Changes to a minibinder against an Agrococcus nuclear transport factor 2 family protein

The target is a nuclear transport factor 2 family protein from Agrococcus, possibly a single domain of it.

Target sequence: MASTARDLRPDLPEPIERALSAMRDHDWAALAEVVHPDVVWHLMGSPGFSMRGRESYLWRVRLGGMGCRKPGTVLRAQETFNGRHILELEDAAGARVLDIIRLEHDLIREEWEMVLEGPRQQSIADAAR

Starting binder: SIKEGYQKGLIELMEDMAEAFPVQLKKDAIKRFKKVVKYFKPELRKEAEKLLKKLEKQVKKEQ

Every structure and binding effect here is a computer prediction, and none has been measured.

Candidate 1 makes p.Leu13Met and p.Asp16Ile in helix 1 of the starting binder, our first incumbent. Leu13 rests on target Ile100, while Asp16 touches target Thr80 and hydrogen-bonds to Asn82. The predicted change in binding is essentially none. Met13 spreads across target Met44, Leu98, Ile100, Trp112 and Met114, and Ile16 meets Arg84 and Ile100. The added nonpolar contact may just offset the lost hydrogen bond. The incumbent stays.

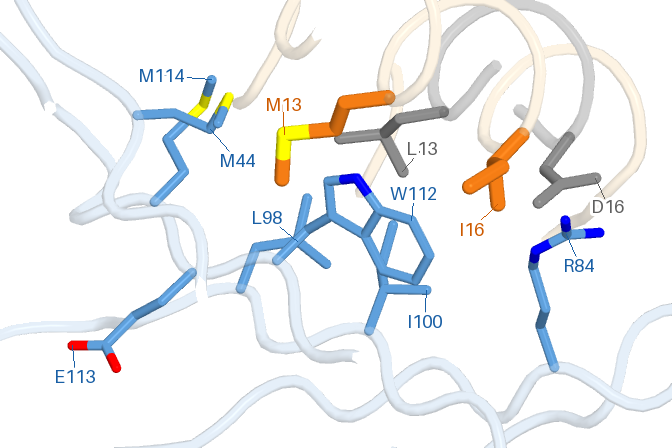
p.Leu13Met and p.Asp16Ile near target Met44, Arg84, Ile100 and Trp112, with old side chains gray, new ones orange and target residues blue. Only one of the repeated predictions is pictured each time, with dashes for its possible hydrogen bonds; the text follows the consensus of the predictions, so the two can differ.

Candidate 2 is p.Phe33Val in helix 2, where the ring lies against target Met114. Set against the incumbent, its predicted binding is indistinguishable. Valine only grazes Met114, and small contact shifts elsewhere may compensate, so the ring does not look essential here. Phe33 is kept.

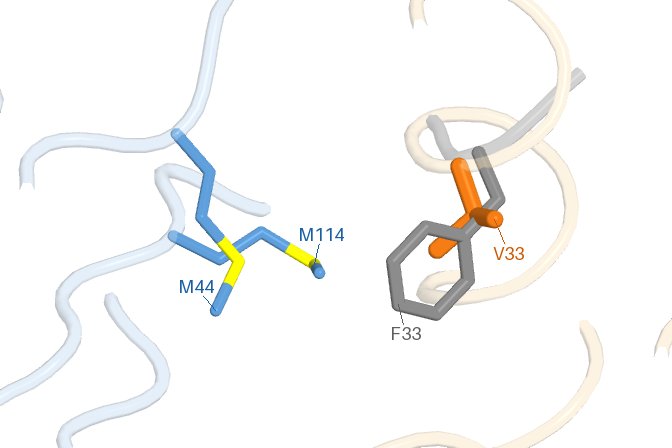
p.Phe33Val beside target Met44 and Met114.

Candidate 3 pairs p.Asp16Ser with p.Leu25Asp. Asp16 contacts target Thr80 and Asn82, and Leu25, in helix 2, sits on target Glu88 and Leu98. I'd flag this as probably looser than the incumbent, going by the prediction. The complex cannot be placed reliably. An aspartate beside acidic Glu88 and greasy Leu98 is a plausible problem, but the serine may share the blame. Neither change is kept.

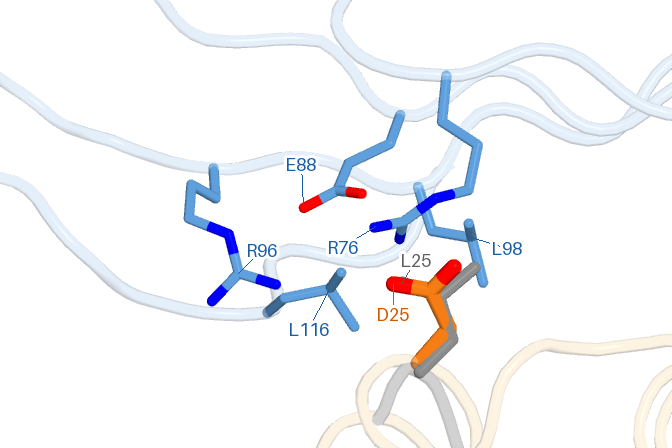
p.Leu25Asp laid onto the earlier pose, near target Arg76, Glu88, Arg96 and Leu98.

Candidate 4 is p.Tyr39Phe, removing the hydroxyl from a helix 2 residue that just brushes target Ser46. The computed effect on binding is about nil. The new pose is uncertain, though such a marginal contact presumably leaves little to lose. Tyr39 stays.

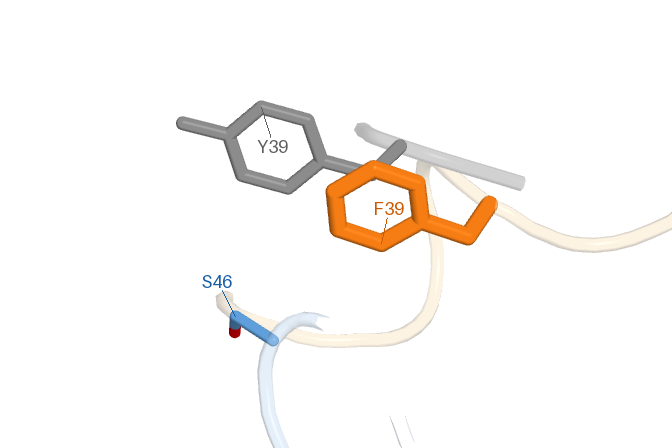
p.Tyr39Phe next to target Ser46.

Candidate 5, p.Lys35Glu, reverses the charge of another helix 2 residue that hardly reaches target Ser46. Compared with the incumbent, it is predicted to bind about equally well. Again there is no dependable pose, but the tolerance suggests that this charge matters little. Lys35 stays.

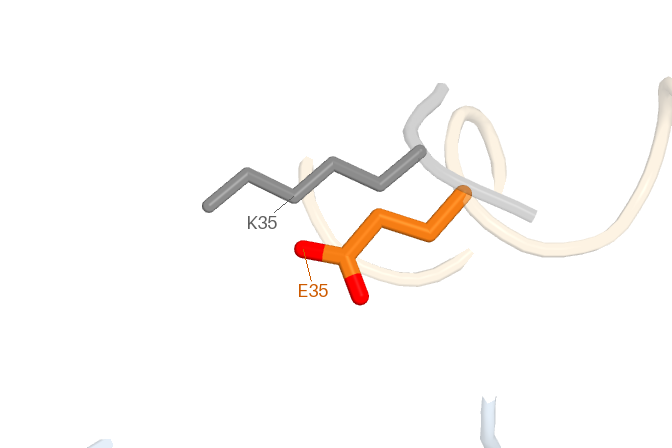
p.Lys35Glu, with no target residue near enough to draw.

Candidate 6 combines p.Arg32Gln and p.Lys35Thr in helix 2. Arg32 lies along target Met114 and hydrogen-bonds to the Val115 backbone, while Lys35 skims Ser46. The prediction flags it as probably level with the incumbent. The new contacts are unresolved, but neither positive charge seems necessary. The incumbent stays.

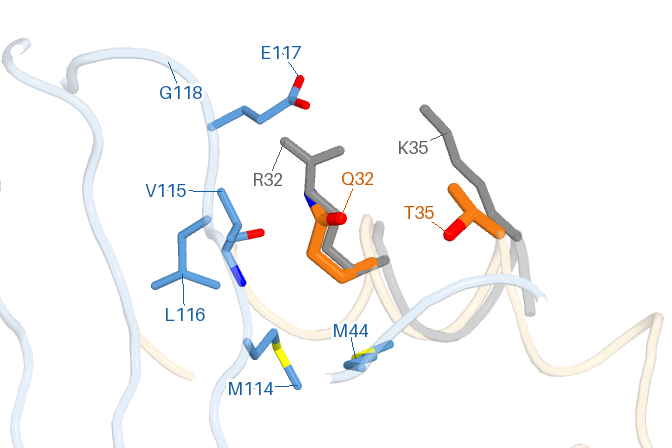
p.Arg32Gln and p.Lys35Thr, with target Met44, Met114, Val115 and Leu116.

Candidate 7 makes p.Asp28Asn and p.Arg32Trp. Asp28, in helix 2, forms a salt bridge with target Arg96 and touches Leu116, and Arg32 contacts target Met114 and Val115. The predicted change in binding is a decrease. No trustworthy pose emerges. Neutral asparagine cannot keep the salt bridge, and tryptophan may be too bulky, so either could be responsible. Both are dropped.

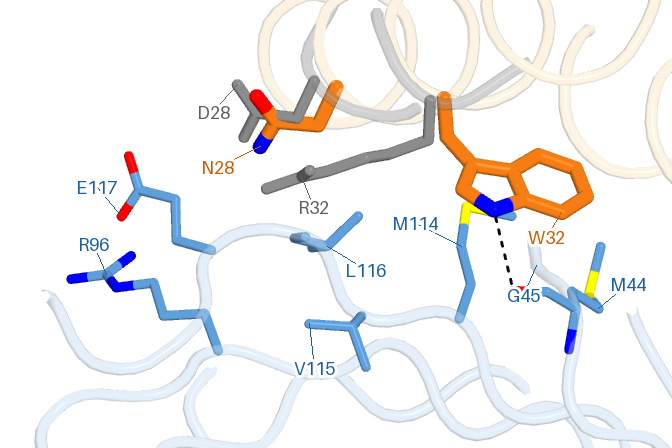
p.Asp28Asn and p.Arg32Trp near target Arg96, Met114, Val115 and Leu116.

Candidate 8 is p.Leu10Gln in helix 1, where leucine leans on target Met44. Against the incumbent, its modelled binding is inferior. The pose is too uncertain to show why. In this sequence, a polar amide may lose the nonpolar contact without finding a partner of its own. Leu10 stays.

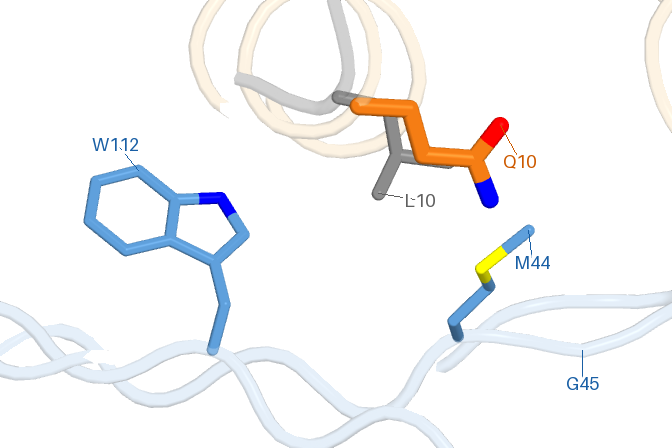
p.Leu10Gln laid onto the earlier pose, beside target Met44, Gly45 and Trp112.

Candidate 9 joins p.Leu10Ala to p.Arg32Glu. Leu10 touches target Met44, and Arg32 touches target Met114 and the Val115 backbone. I'd mark its predicted binding as probably indistinguishable from the incumbent's. Ala10 scarcely reaches Met44, and Glu32 keeps Met114 but loses the hydrogen bond. Binder Glu12 picks up a hydrogen bond to target Asn82, which may compensate. Neither original side chain looks indispensable, but the incumbent stays.

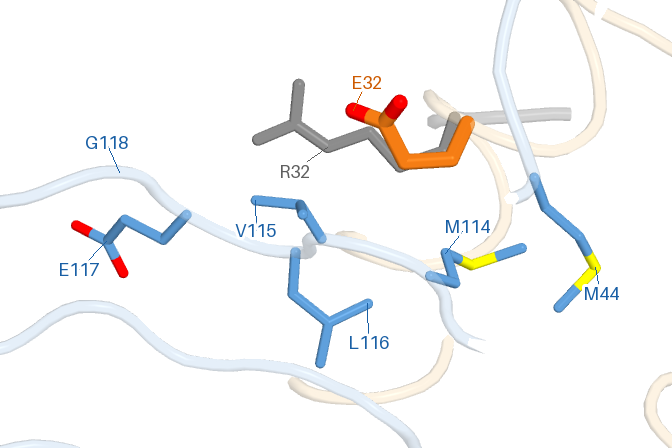
p.Arg32Glu near target Met114, Val115 and Leu116.

Candidate 10 makes p.Phe21Asn and p.Pro22Asp in the loop between the binder's helices. Phe21 covers target Ile86 and Leu98, and Pro22 touches target Arg76. The computed change in binding is an increase. Asp22 forms a salt bridge with Arg76, and both new residues make backbone hydrogen bonds with target Gln78. Binder Tyr6 and Leu10 also reach target Trp112, although binder Glu12 loses its salt bridge to Arg84. A polar loop seems to suit this polar patch, but the credit belongs to the pair. This becomes the incumbent.

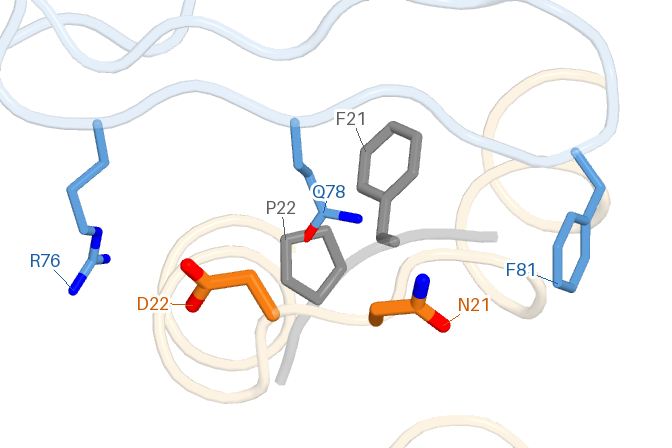
p.Phe21Asn and p.Pro22Asp near target Arg76, Gln78 and Phe81, with the old binder laid onto the new pose.

Candidate 11 pairs p.Gly9Met with p.Asp16His in helix 1. Gly9 just grazes target Trp112, and Asp16 now has a salt bridge to target Arg84 as well as its Asn82 hydrogen bond. Set against the incumbent, its predicted binding is far inferior. There is no reliable pose. Methionine may crowd Trp112 where glycine lets the helix come close, and histidine gives up the negative charge facing Arg84. The two effects cannot be separated, and both changes are dropped.

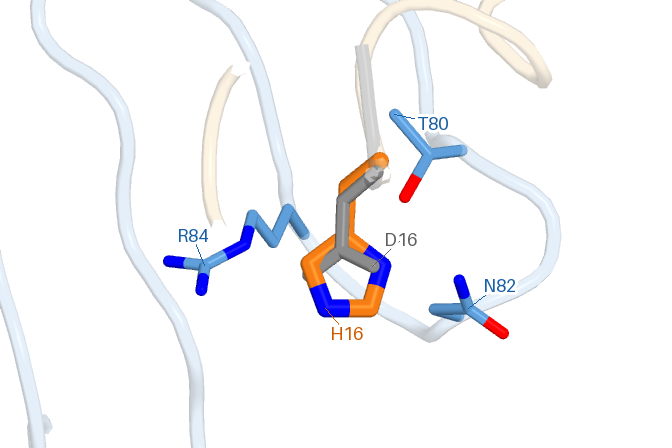
p.Asp16His laid onto the earlier pose, near target Thr80, Asn82 and Arg84.

Candidate 12 is p.Ala20Ile in the loop, where alanine lightly touches target Gln78, Thr80 and Ile86. The prediction flags it as probably tighter than the incumbent. Ile20 touches the same residues just as lightly, so its own contacts do not explain the gain. Nearby, binder Leu25 trades target Arg76 for Leu98 and binder Asp22 alters its hydrogen bonding to Gln78, so the loop may be seated differently. The change is carried forward.

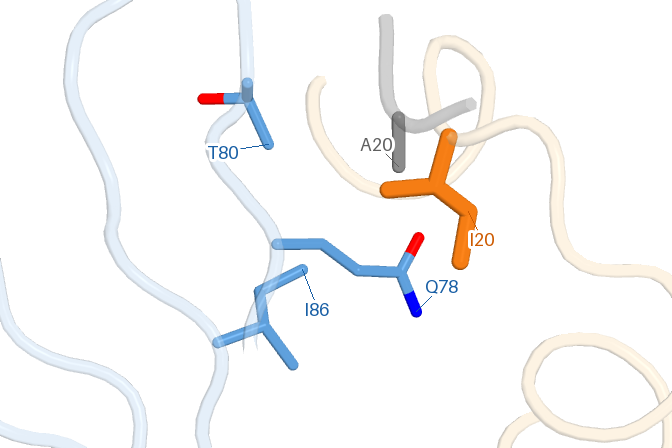
p.Ala20Ile near target Gln78, Thr80 and Ile86.

Candidate 13 makes p.Asp16Ile on its own. Asp16 currently touches target Thr80, hydrogen-bonds to Asn82 and pairs with Arg84. The predicted change in binding is an increase. Ile16 nestles against target Arg84, Ile86, Ile100 and Trp112, and the backbone of binder Gly9 gains a hydrogen bond to Trp112. Covering this largely nonpolar surface apparently outweighs the lost polar bonds. The same change brought no net gain in candidate 1, where the loop and position 13 were different. This is the new incumbent.

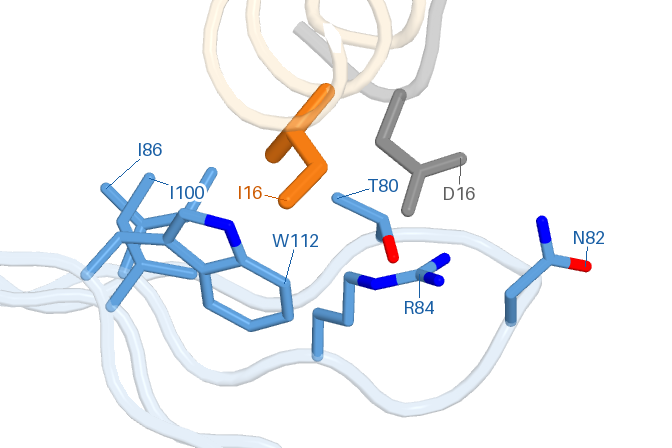
p.Asp16Ile among target Asn82, Arg84, Ile86, Ile100 and Trp112.

Candidate 14 is p.Ile20His. In the incumbent, Ile20 has settled against target Ile86. By comparison, the variant's modelled binding is far inferior. His20 still touches Ile86 and even adds a hydrogen bond to target Gln78, so the contacts alone do not account for the drop. Perhaps a flat, polar ring fits this spot less well than an aliphatic side chain. Ile20 stays.

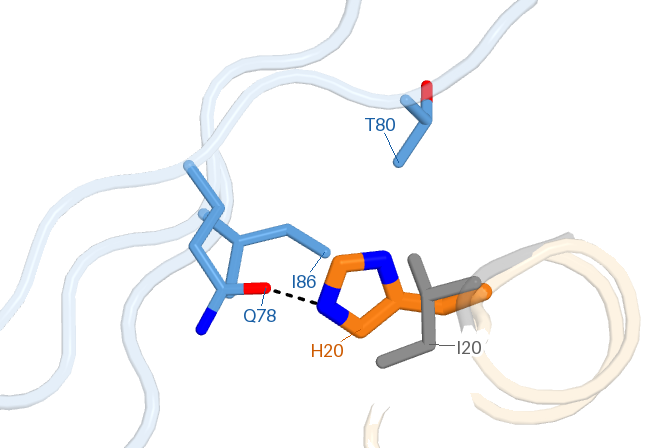
p.Ile20His near target Gln78, Thr80 and Ile86.

Candidate 15 combines p.Ile16Val and p.Ile20Pro. Ile16 contacts target Arg84, Ile86, Ile100 and Trp112, and Ile20 contacts target Ile86. I'd flag it as probably much looser than the incumbent, on the computed result. Its placement is unresolved. Valine has less reach, and proline could distort the backbone where helix 1 ends, but neither is tested alone. Both isoleucines stay.

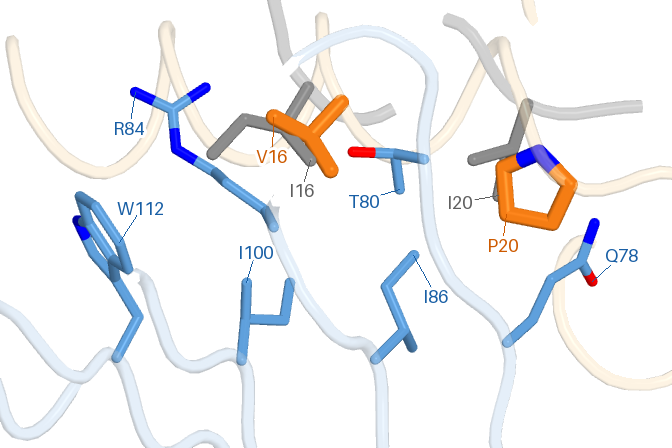
p.Ile16Val and p.Ile20Pro near target Arg84, Ile86, Ile100 and Trp112.

Candidate 16 makes p.Leu10Gln and p.Leu13Met. Leu10 rests on target Met44, and Leu13 now lies among target Met44, Ile100, Trp112 and Met114. The predicted change in binding is an increase. Gln10 keeps Met44 and hydrogen-bonds to the backbone of target Gly45, while Met13 extends leucine's footprint to target Leu98 and Glu113. Flexible methionine probably fills this hydrophobic patch more fully. Glutamine alone was unfavorable in candidate 8, so it may need these surroundings, or methionine may be covering its cost. The pair is carried forward.

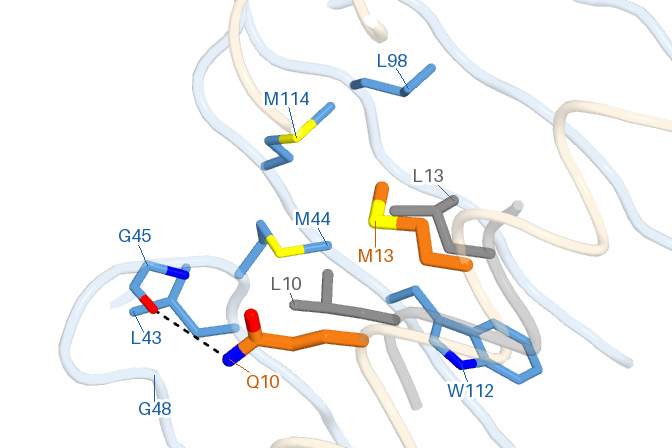
p.Leu10Gln and p.Leu13Met near target Met44, Gly45, Leu98, Trp112 and Met114.

Candidate 17 pairs p.Glu12Asn with p.Leu25Asn. Glu12, in helix 1, touches target Trp112 and sits near the like charge of Glu110, while Leu25 rests on target Glu88 and Leu98. Against the incumbent, its predicted binding is far inferior. Asn12 hydrogen-bonds to Trp112 and Asn25 to target Glu88 and Arg96, but position 25 lets go of Leu98, and binder Phe33 loses target Met114. The new bonds may not repay the lost nonpolar contact, and asparagine is also a poor helix former. Neither change is kept.

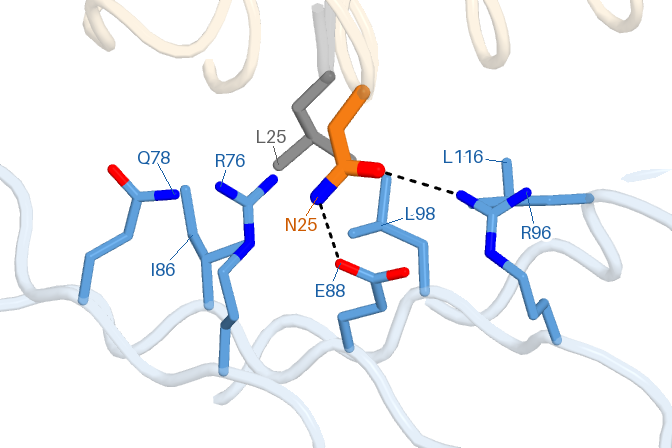
p.Leu25Asn near target Glu88, Arg96 and Leu98.

Candidate 18 is p.Leu25Gln alone, again replacing the leucine against target Glu88 and Leu98. The prediction marks it as probably looser than the incumbent. Gln25 touches target Arg76 and Leu98 and hydrogen-bonds to Gln78 and Glu88, but binder Asp22 loses its bond to Gln78 and Gly9 its bond to target Trp112. The amide may compete with the loop for partners, and partly burying a polar group costs it its water. Leu25 stays.

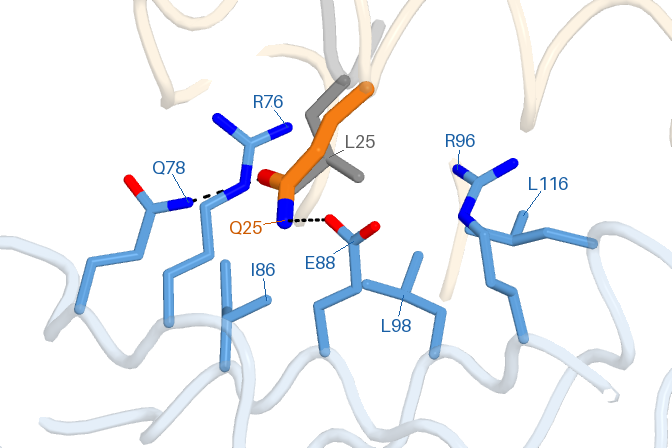
p.Leu25Gln near target Arg76, Gln78, Glu88 and Leu98.

Candidate 19 is p.Leu25Ile, at the same contact with target Glu88 and Leu98. The computed change in binding is essentially none. Ile25 keeps both partners, with some contacts gained and others lost elsewhere. Taken with the polar variants, this suggests that nonpolar character matters more here than exact branching. The incumbent stays.

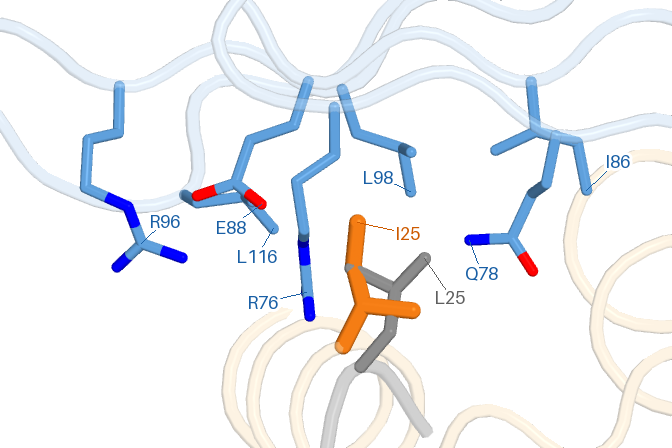
p.Leu25Ile near target Glu88, Arg96 and Leu98.

The best design overall is candidate 16, carrying p.Leu10Gln, p.Leu13Met, p.Asp16Ile, p.Ala20Ile, p.Phe21Asn and p.Pro22Asp. It is predicted to bind far better than the starting design, and its interface is modelled with confidence.

Final binder: SIKEGYQKGQIEMMEIMAEINDVQLKKDAIKRFKKVVKYFKPELRKEAEKLLKKLEKQVKKEQ

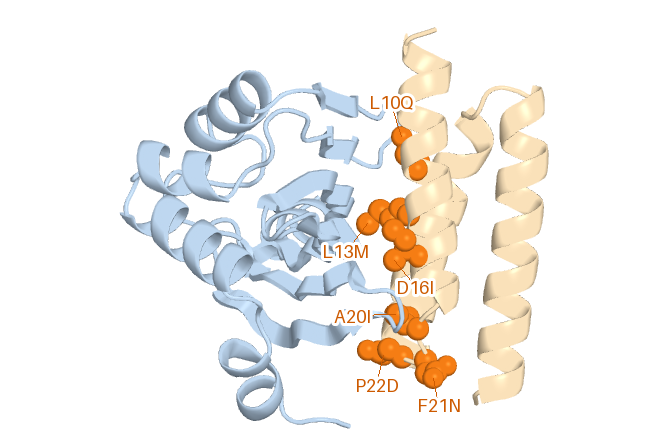
The final complex, with the target pale blue, the binder pale orange and side chains that differ from the start as orange spheres.

So what does this target want? The predictions favor nonpolar side chains over the surface formed by its Met44, Ile86, Leu98, Ile100, Trp112 and Met114. On the binder, that means methionine or leucine at 13, isoleucine at 16 and 20, and leucine or isoleucine at 25. Around that core they favor polar groups with a partner in reach: Asp22, introduced together with Asn21, facing target Arg76 and Gln78, and Gln10, introduced with Met13, at the target Gly45 backbone. Gly9 beside target Trp112 and Asp28 opposite target Arg96 are worth keeping, although each was only replaced alongside another change. Binder positions 32, 33, 35 and 39 look more forgiving, on evidence from earlier incumbents and often uncertain poses.

The predictions disfavor polar residues at 25 and histidine at 20, even where they add hydrogen bonds. Less certainly, they argue against bulk at 9, tryptophan at 32, and valine at 16 combined with proline at 20. They also suggest retesting a rejected change once its surroundings have changed, since the same residue at 10 or 16 fares differently in different designs.